The target is a bacterial DUF2283 domain-containing protein.

Target sequence: MRLSYHADTDSLYIHLVERPGTEAQEVAPGIVVDFDDSGKPVGIDIDHAQSVLDLTTLEAESLPLKVSTA

Starting nanobody, numbered sequentially along the chain: EVQLVESGGGLVQAGESLRLSCAASGSLAIATLAGWYRQPPGKQREGVAAIFQDDGTVYAESVKGRFAISKANAKNTVYLQMNSLRPEDTAVYYCKVRYSTTDYWGQGTQVTVSS

Predicted complex (target, then binder):
């Protein structure tokens, strides 16, 4: 999972998987979910990110992460 | 009112290459994503490739290694280089660009690959 914040547009894109979406749905004002052709989510697009999110911290617990060395 | 103009489609033989272009009226530097999508005859639209604001790219498994998406911000144009074309790549290809939370679509360009 990859988070990409763009300060020039104040937008956050969350890459859930590395696949292209086919359909998009605005699930709340300024929040779009991208879906593949099977209806599975592939990304989340959040506009006005500083006004709707707390971007001063990021905490993650119990994620099944694997460390990559290269 | 964003306009997308697609070009570069046509009829080619299997194994040949085509390059699709999509000229946008808005700046691609502030677009969340730009992508290429295709609708094969009698099938639903499917995602082919996308390029994000950070220049990261994603591809459908069926085109990975054969197709390459890129953008030229100076020309506000997104490209799809299609190599080693196969008859199953035959489809109408659509360009999409997202500004803020709004998706804009091109008119589509036909790509036909004969065996």
């Amino acid at each position: 999972m990859r988070l990409s914040y763009h300060a020039d547009t104040d937008s956050l894109y969350i890459h859930l998987v590395e696949r292209p979406g086919t359909e998009a749905q605005e699930v709340a004002p300024g929040i779009v979910v991208d879906f593949d052709d099977s209806g599975k989510p592939v990304g989340i697009d959040i506009d006005h990110a500083q006004s709707v999110l707390d971007l001063t911290t990021l905490e993650a617990e119990s994620l099944p992460l694997k460390v990559s060395t290269a | 009112e964003v306009q997308l103009v697609e070009s570069g489609g046509g009829l080619v033989q299997a194994g040949e290459s085509l390059r699709l272009s999509c000229a946008a009226s808005g700046s691609l530097a502030i677009a969340t994503l730009a992508g290429w999508y295709r609708q094969p005859p009698g099938k639903q639209r499917e995602g082919v490739a996308a390029i994000f604001q950070d220049d990261g790219t994603v591809y459908a498994e069926s085109v990975k290694g054969r197709f390459a998406i890129s953008k030229a911000n100076a020309k506000n144009t997104v490209y799809l280089q299609m190599n080693s074309l196969r008859p199953e790549d035959t489809a109408v290809y659509y360009c999409k660009v997202r500004y803020s939370t709004t998706d804009y679509w091109g008119q589509g360009t036909q790509v036909t690959v004969s065996s």

All structures here are computed, not measured, so every effect on binding should be read as a prediction.

## Design 1: S100->H

S100->H, in the binder's CDR3, is likely a wash. Serine hydrogen-bonds to target D47, and histidine keeps that bond while also resting against the aspartate. Elsewhere, binder D54 loses contact with target H6. The starting nanobody remains the template, the best design so far and the basis for the next mutation.

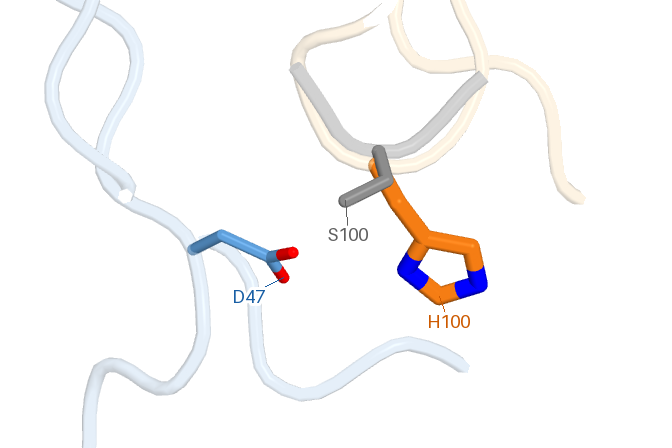
S100->H beside target D47, with the old side chain in gray, the new one in orange and target residues in blue. Only one of the repeated predictions is pictured each time, with dashes for its possible hydrogen bonds; some don't hold up in repeat predictions, and the text doesn't count them.

## Design 2: F52->T

What F52->T does to predicted binding is weaken it sharply. In the template, this CDR2 phenylalanine lies against target Y13 and H15. The variant has no reliable modeled pose, plausibly because threonine is too small to cover those two rings.

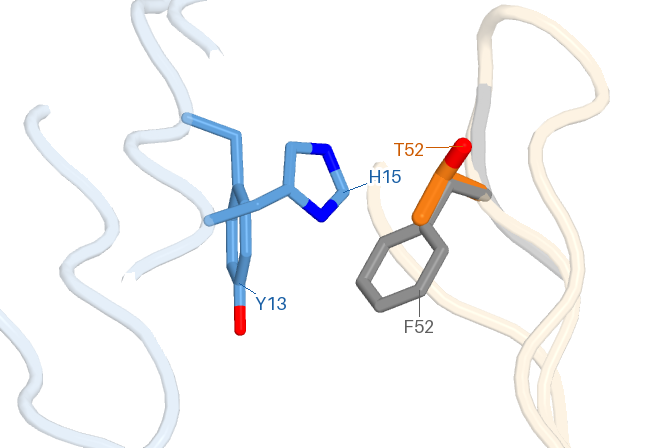
F52->T overlaid on the template's pose, with target Y13 and H15.

## Design 3: S100->I

Predicted binding after S100->I is much weaker, and the binder cannot be placed with confidence. Unlike serine and histidine, isoleucine has no side-chain hydrogen bond to offer target D47. A branched hydrocarbon probably makes a poor neighbor for that carboxylate.

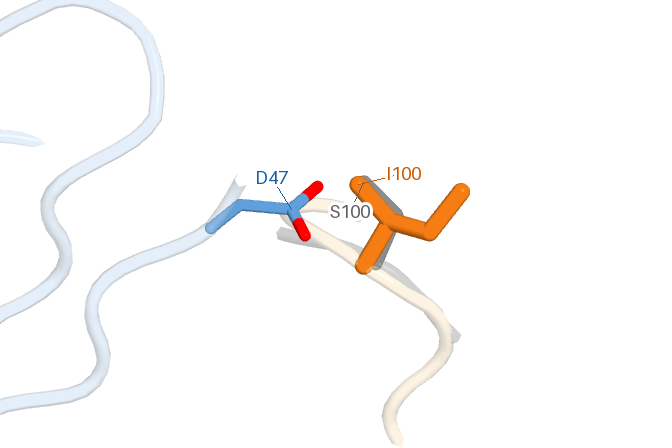
S100->I overlaid on the template's pose, with target D47.

## Design 4: S100->R

S100->R is likely neutral. Arginine replaces serine's hydrogen bond with a salt bridge and packing against target D47, and it reaches the backbone of target T9 with a hydrogen bond. The position appears to accept donors of very different sizes, although the contacts do not explain why the extra interactions bring no gain. The template keeps serine.

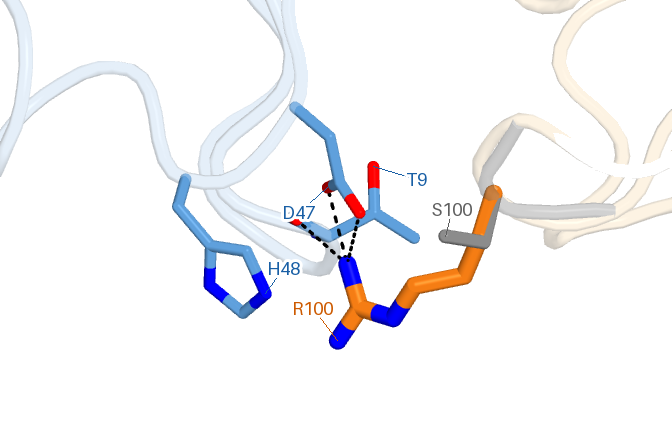
S100->R with target T9, D47 and H48.

## Design 5: Y59->R

What Y59->R does to modeled binding is leave it about as is. Both side chains at this CDR2 position only graze target P20, so there is probably little to gain or lose. The mutation is not retained.

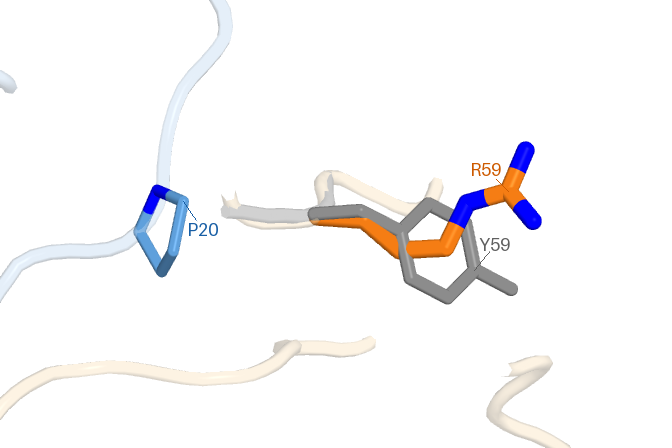
Y59->R with target P20.

## Design 6: R98->T

Binding after R98->T is predicted to be far weaker. The template's CDR3 arginine forms salt bridges with two target strand residues, D34 and D45. Threonine has neither the charge nor the reach to replace them, which may be why no dependable pose emerges.

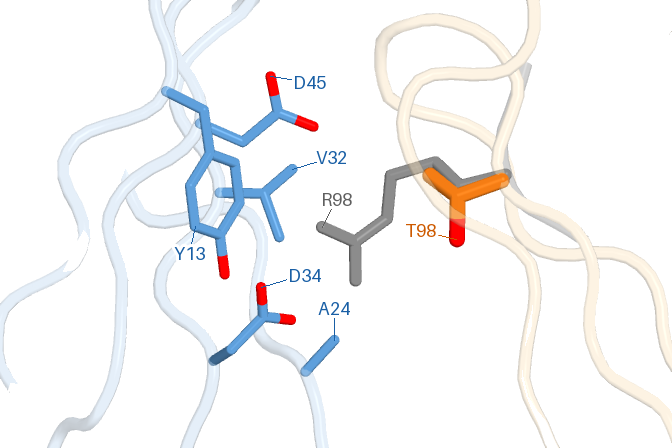
R98->T overlaid on the template's pose, with target residues including D34 and D45.

## Design 7: D54->P

D54->P is likely a major setback. This CDR2 aspartate makes a salt bridge with target R2, hydrogen-bonds to S4 and rests against H6. Proline can form neither polar interaction and also constrains the backbone. Either effect could account for the variant's uncertain placement on the target.

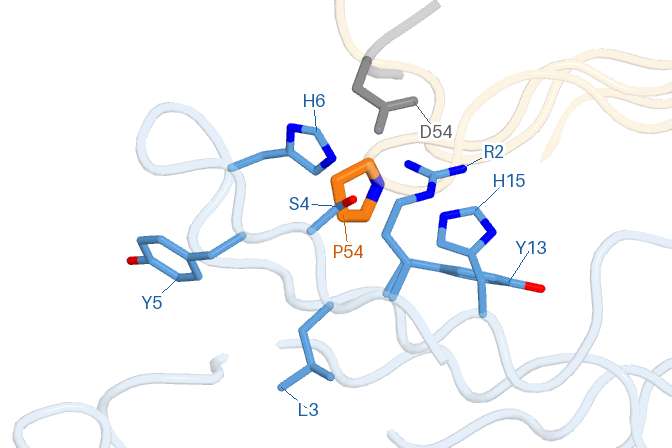
D54->P overlaid on the template's pose, with target residues including R2, S4 and H6.

## Design 8: V58->W

What V58->W does to computed binding is weaken it greatly. Valine in CDR2 fits against the target loop formed by E18, R19 and P20. With tryptophan the pose becomes unreliable, suggesting that the site lacks room for so large a ring system.

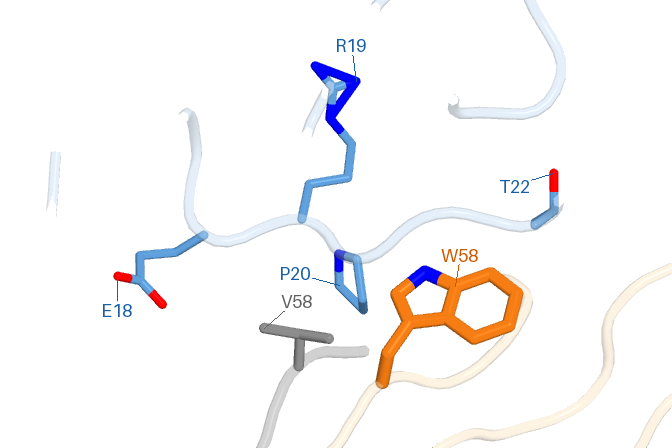
V58->W with target E18, R19, P20 and T22.

## Design 9: R98->L

Modeled binding after R98->L is much weaker, with no well-defined arrangement of the complex. Leucine restores some of the bulk that threonine lacks, but it cannot pair with target D34 or D45. Hydrophobic surface seems no substitute for those salt bridges.

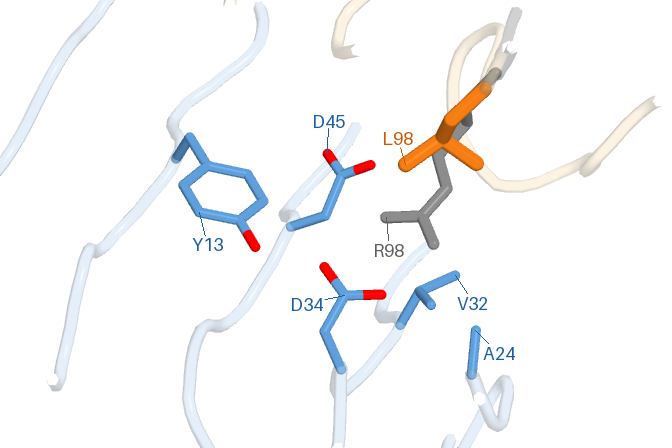
R98->L overlaid on the template's pose, with target residues including D34 and D45.

## Design 10: R98->F

R98->F is likely a severe setback. Phenylalanine is large and flat, somewhat like the end of an arginine, yet it yields no trustworthy pose. The target's D34 and D45 presumably need a charged partner more than a planar one.

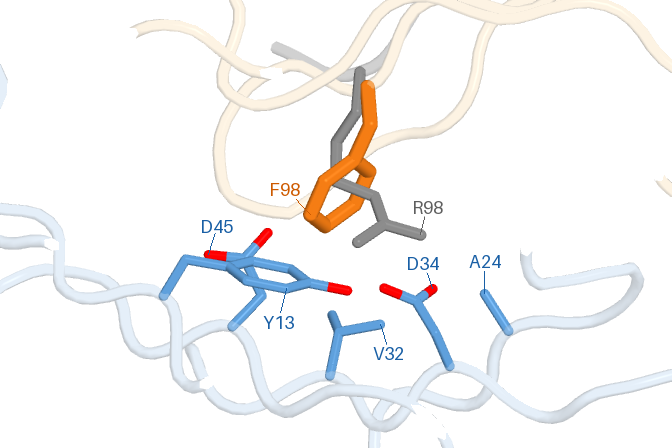
R98->F overlaid on the template's pose, with target residues including D34 and D45.

## Design 11: R98->Y

What R98->Y does to expected binding is weaken it markedly. Tyrosine's hydroxyl could in principle bond to an aspartate, but the binder again fails to settle convincingly. One neutral donor apparently cannot replace a cation shared between target D34 and D45.

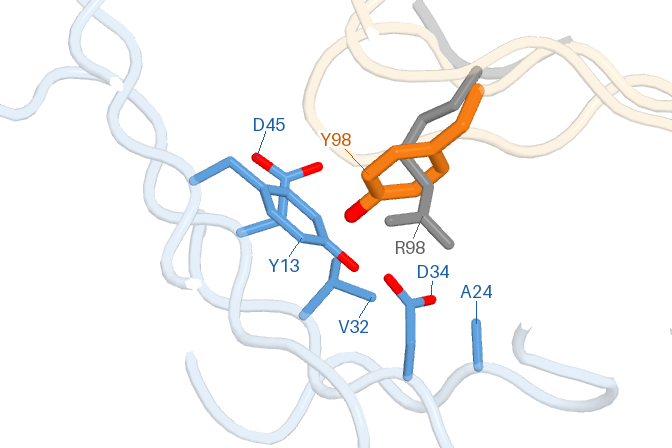
R98->Y overlaid on the template's pose, with target residues including D34 and D45.

## Design 12: T32->R

Predicted binding after T32->R is stronger. The CDR1 threonine simply rests against target Y13. Arginine gives up that contact to form salt bridges with target D45 and D47 and a hydrogen bond with S11, while packing against all three. Binder T101 also gains contact with target E26.

The benefit probably comes from placing a second cation at the acidic patch that binder R98 already engages. Arginine at position 100 reaches D47 with no such benefit, so placement seems to matter as well as charge. This design becomes the template.

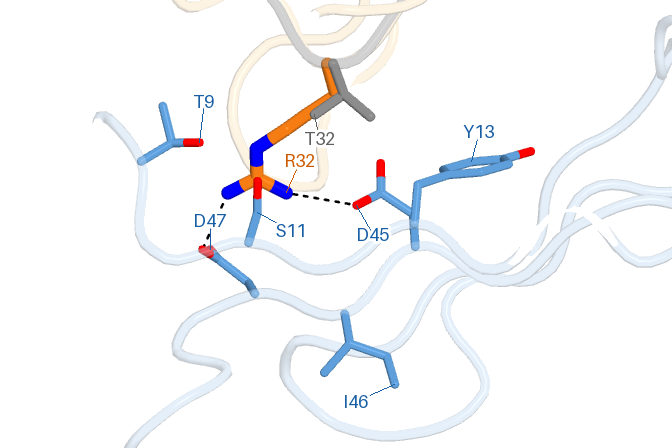
T32->R with target residues including S11, Y13, D45 and D47.

## Design 13: G56->Y

G56->Y is likely an improvement. Glycine at this CDR2 position has no side chain and makes no lasting contact. Tyrosine lies against target R2, H15 and E18 and hydrogen-bonds to E18. A ring with a polar tip plausibly suits this surface because it can cover long side chains while also serving a carboxylate. The template now carries both R32 and Y56.

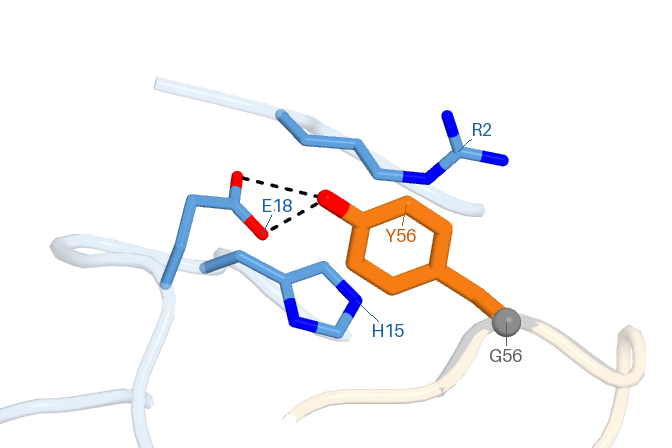
G56->Y with target R2, H15 and E18.

## Design 14: R98->I

What R98->I does to predicted binding is weaken it drastically, leaving the pose in doubt. Like the other uncharged replacements, isoleucine cannot form salt bridges with target D34 and D45. The template's R32 also pairs with D45 but does not contact D34, and it apparently cannot make up for the loss.

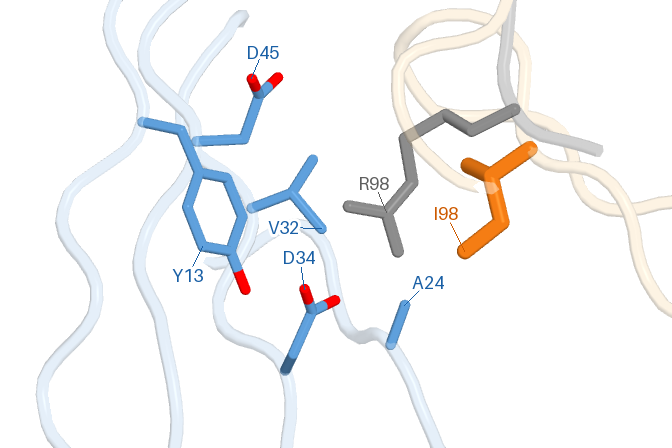
R98->I with target residues including D34 and D45.

## Design 15: Q53->Y

Binding after Q53->Y is expected to be weaker. In the current template, this CDR2 glutamine rests on target H6 and hydrogen-bonds to T9. Tyrosine keeps the H6 contact but bonds to D8 instead.

Packing is lost between binder I30 and target T9, binder R32 and target D45, and binder D54 and target H6. Binder D103 also comes close to the like-charged target D34. The larger ring may shift the binder enough to loosen its fit, and the template keeps glutamine.

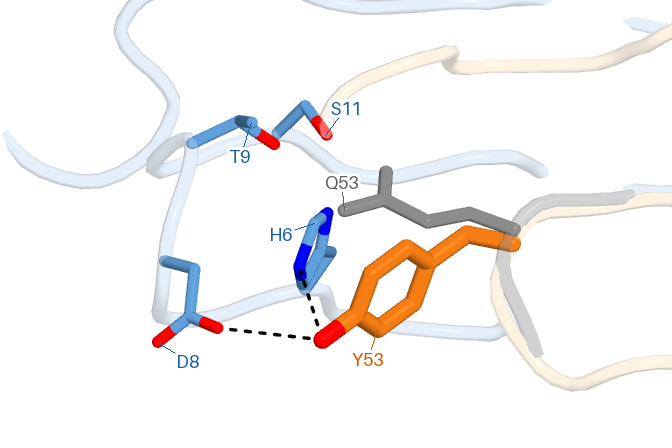
Q53->Y with target H6, D8, T9 and S11.

## Design 16: L33->F

L33->F is likely a wash. The CDR1 leucine only brushes target Y13 and D34, and phenylalanine brushes D34 alone. Binder R98 gains packing with target V32, while binder Y56 loses its packing with target E18. These small changes may offset each other, and the template is unchanged.

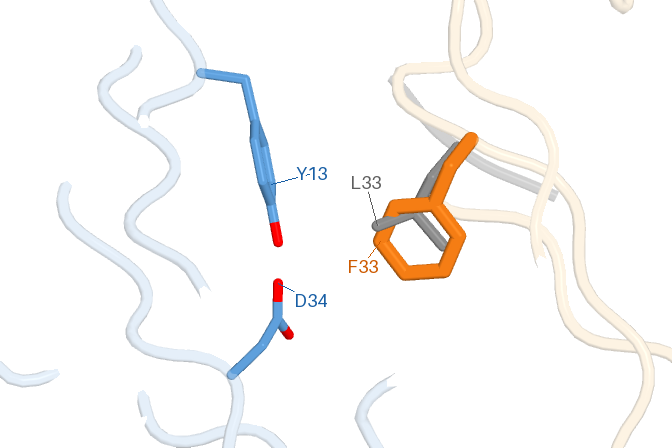
L33->F with target Y13 and D34.

## Design 17: F52->E

What F52->E does to modeled binding is weaken it substantially. Glutamate still lies against target Y13 and H15, and it adds hydrogen bonds to target S4, H6 and H15. However, binder D54 loses its bond to S4, and binder R32 loses its packing against target D45.

Together with F52->T, this suggests that the site favors a broad nonpolar ring. The new hydrogen bonds may not repay the cost of burying a charge close to the binder's own D54.

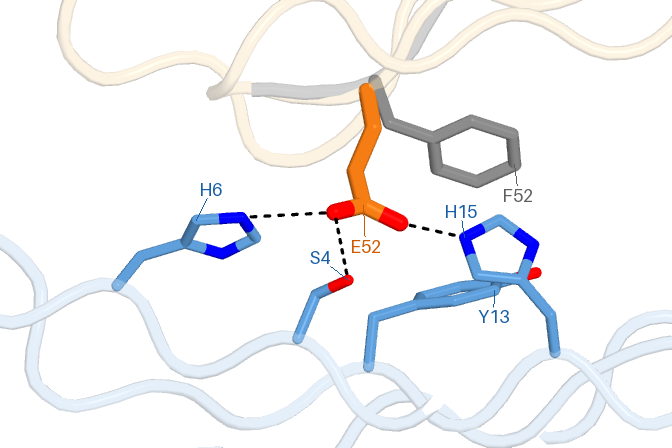
F52->E with target S4, H6, Y13 and H15.

## What the target favors

The best design overall is design 13, which combines T32->R and G56->Y. It has a confidently modeled interface and is predicted to bind far better than the starting nanobody.

Final sequence: EVQLVESGGGLVQAGESLRLSCAASGSLAIARLAGWYRQPPGKQREGVAAIFQDDYTVYAESVKGRFAISKANAKNTVYLQMNSLRPEDTAVYYCKVRYSTTDYWGQGTQVTVSS

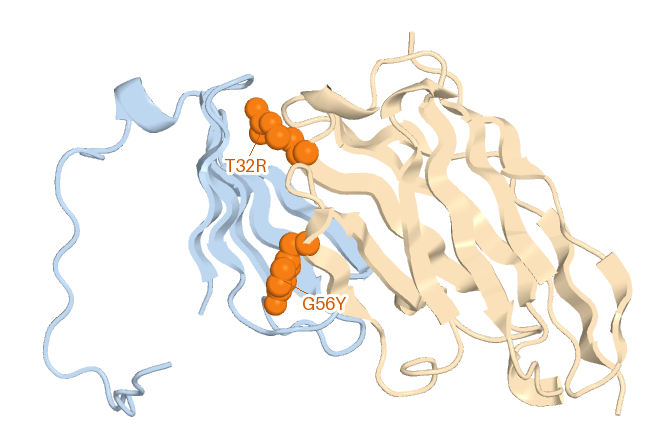
The final complex, with the target in pale blue, the binder in pale orange and the mutated side chains R32 and Y56 as orange spheres.

The predictions favor a binder that meets the target's D34, D45 and D47 with two arginines, R98 pairing with D34 and D45, and R32 with D45 and D47. Binder position 100 appears to need a hydrogen-bond donor for D47, with serine, histidine and arginine serving about equally.

In the binder's CDR2, they favor phenylalanine at 52 against target Y13 and H15, and tyrosine at 56 across target R2, H15 and E18. They also support aspartate at 54 for target R2 and S4, glutamine at 53 beside target H6 and T9, and a compact valine at 58 against the target's E18 to P20 loop. The peripheral binder positions 33 and 59 tolerate the one mutation tried at each, without predicted gain.

The changes to avoid, according to these predictions, are uncharged residues at binder position 98, isoleucine at 100, small or acidic residues at 52, proline at 54, and bulky aromatics at 53 or 58.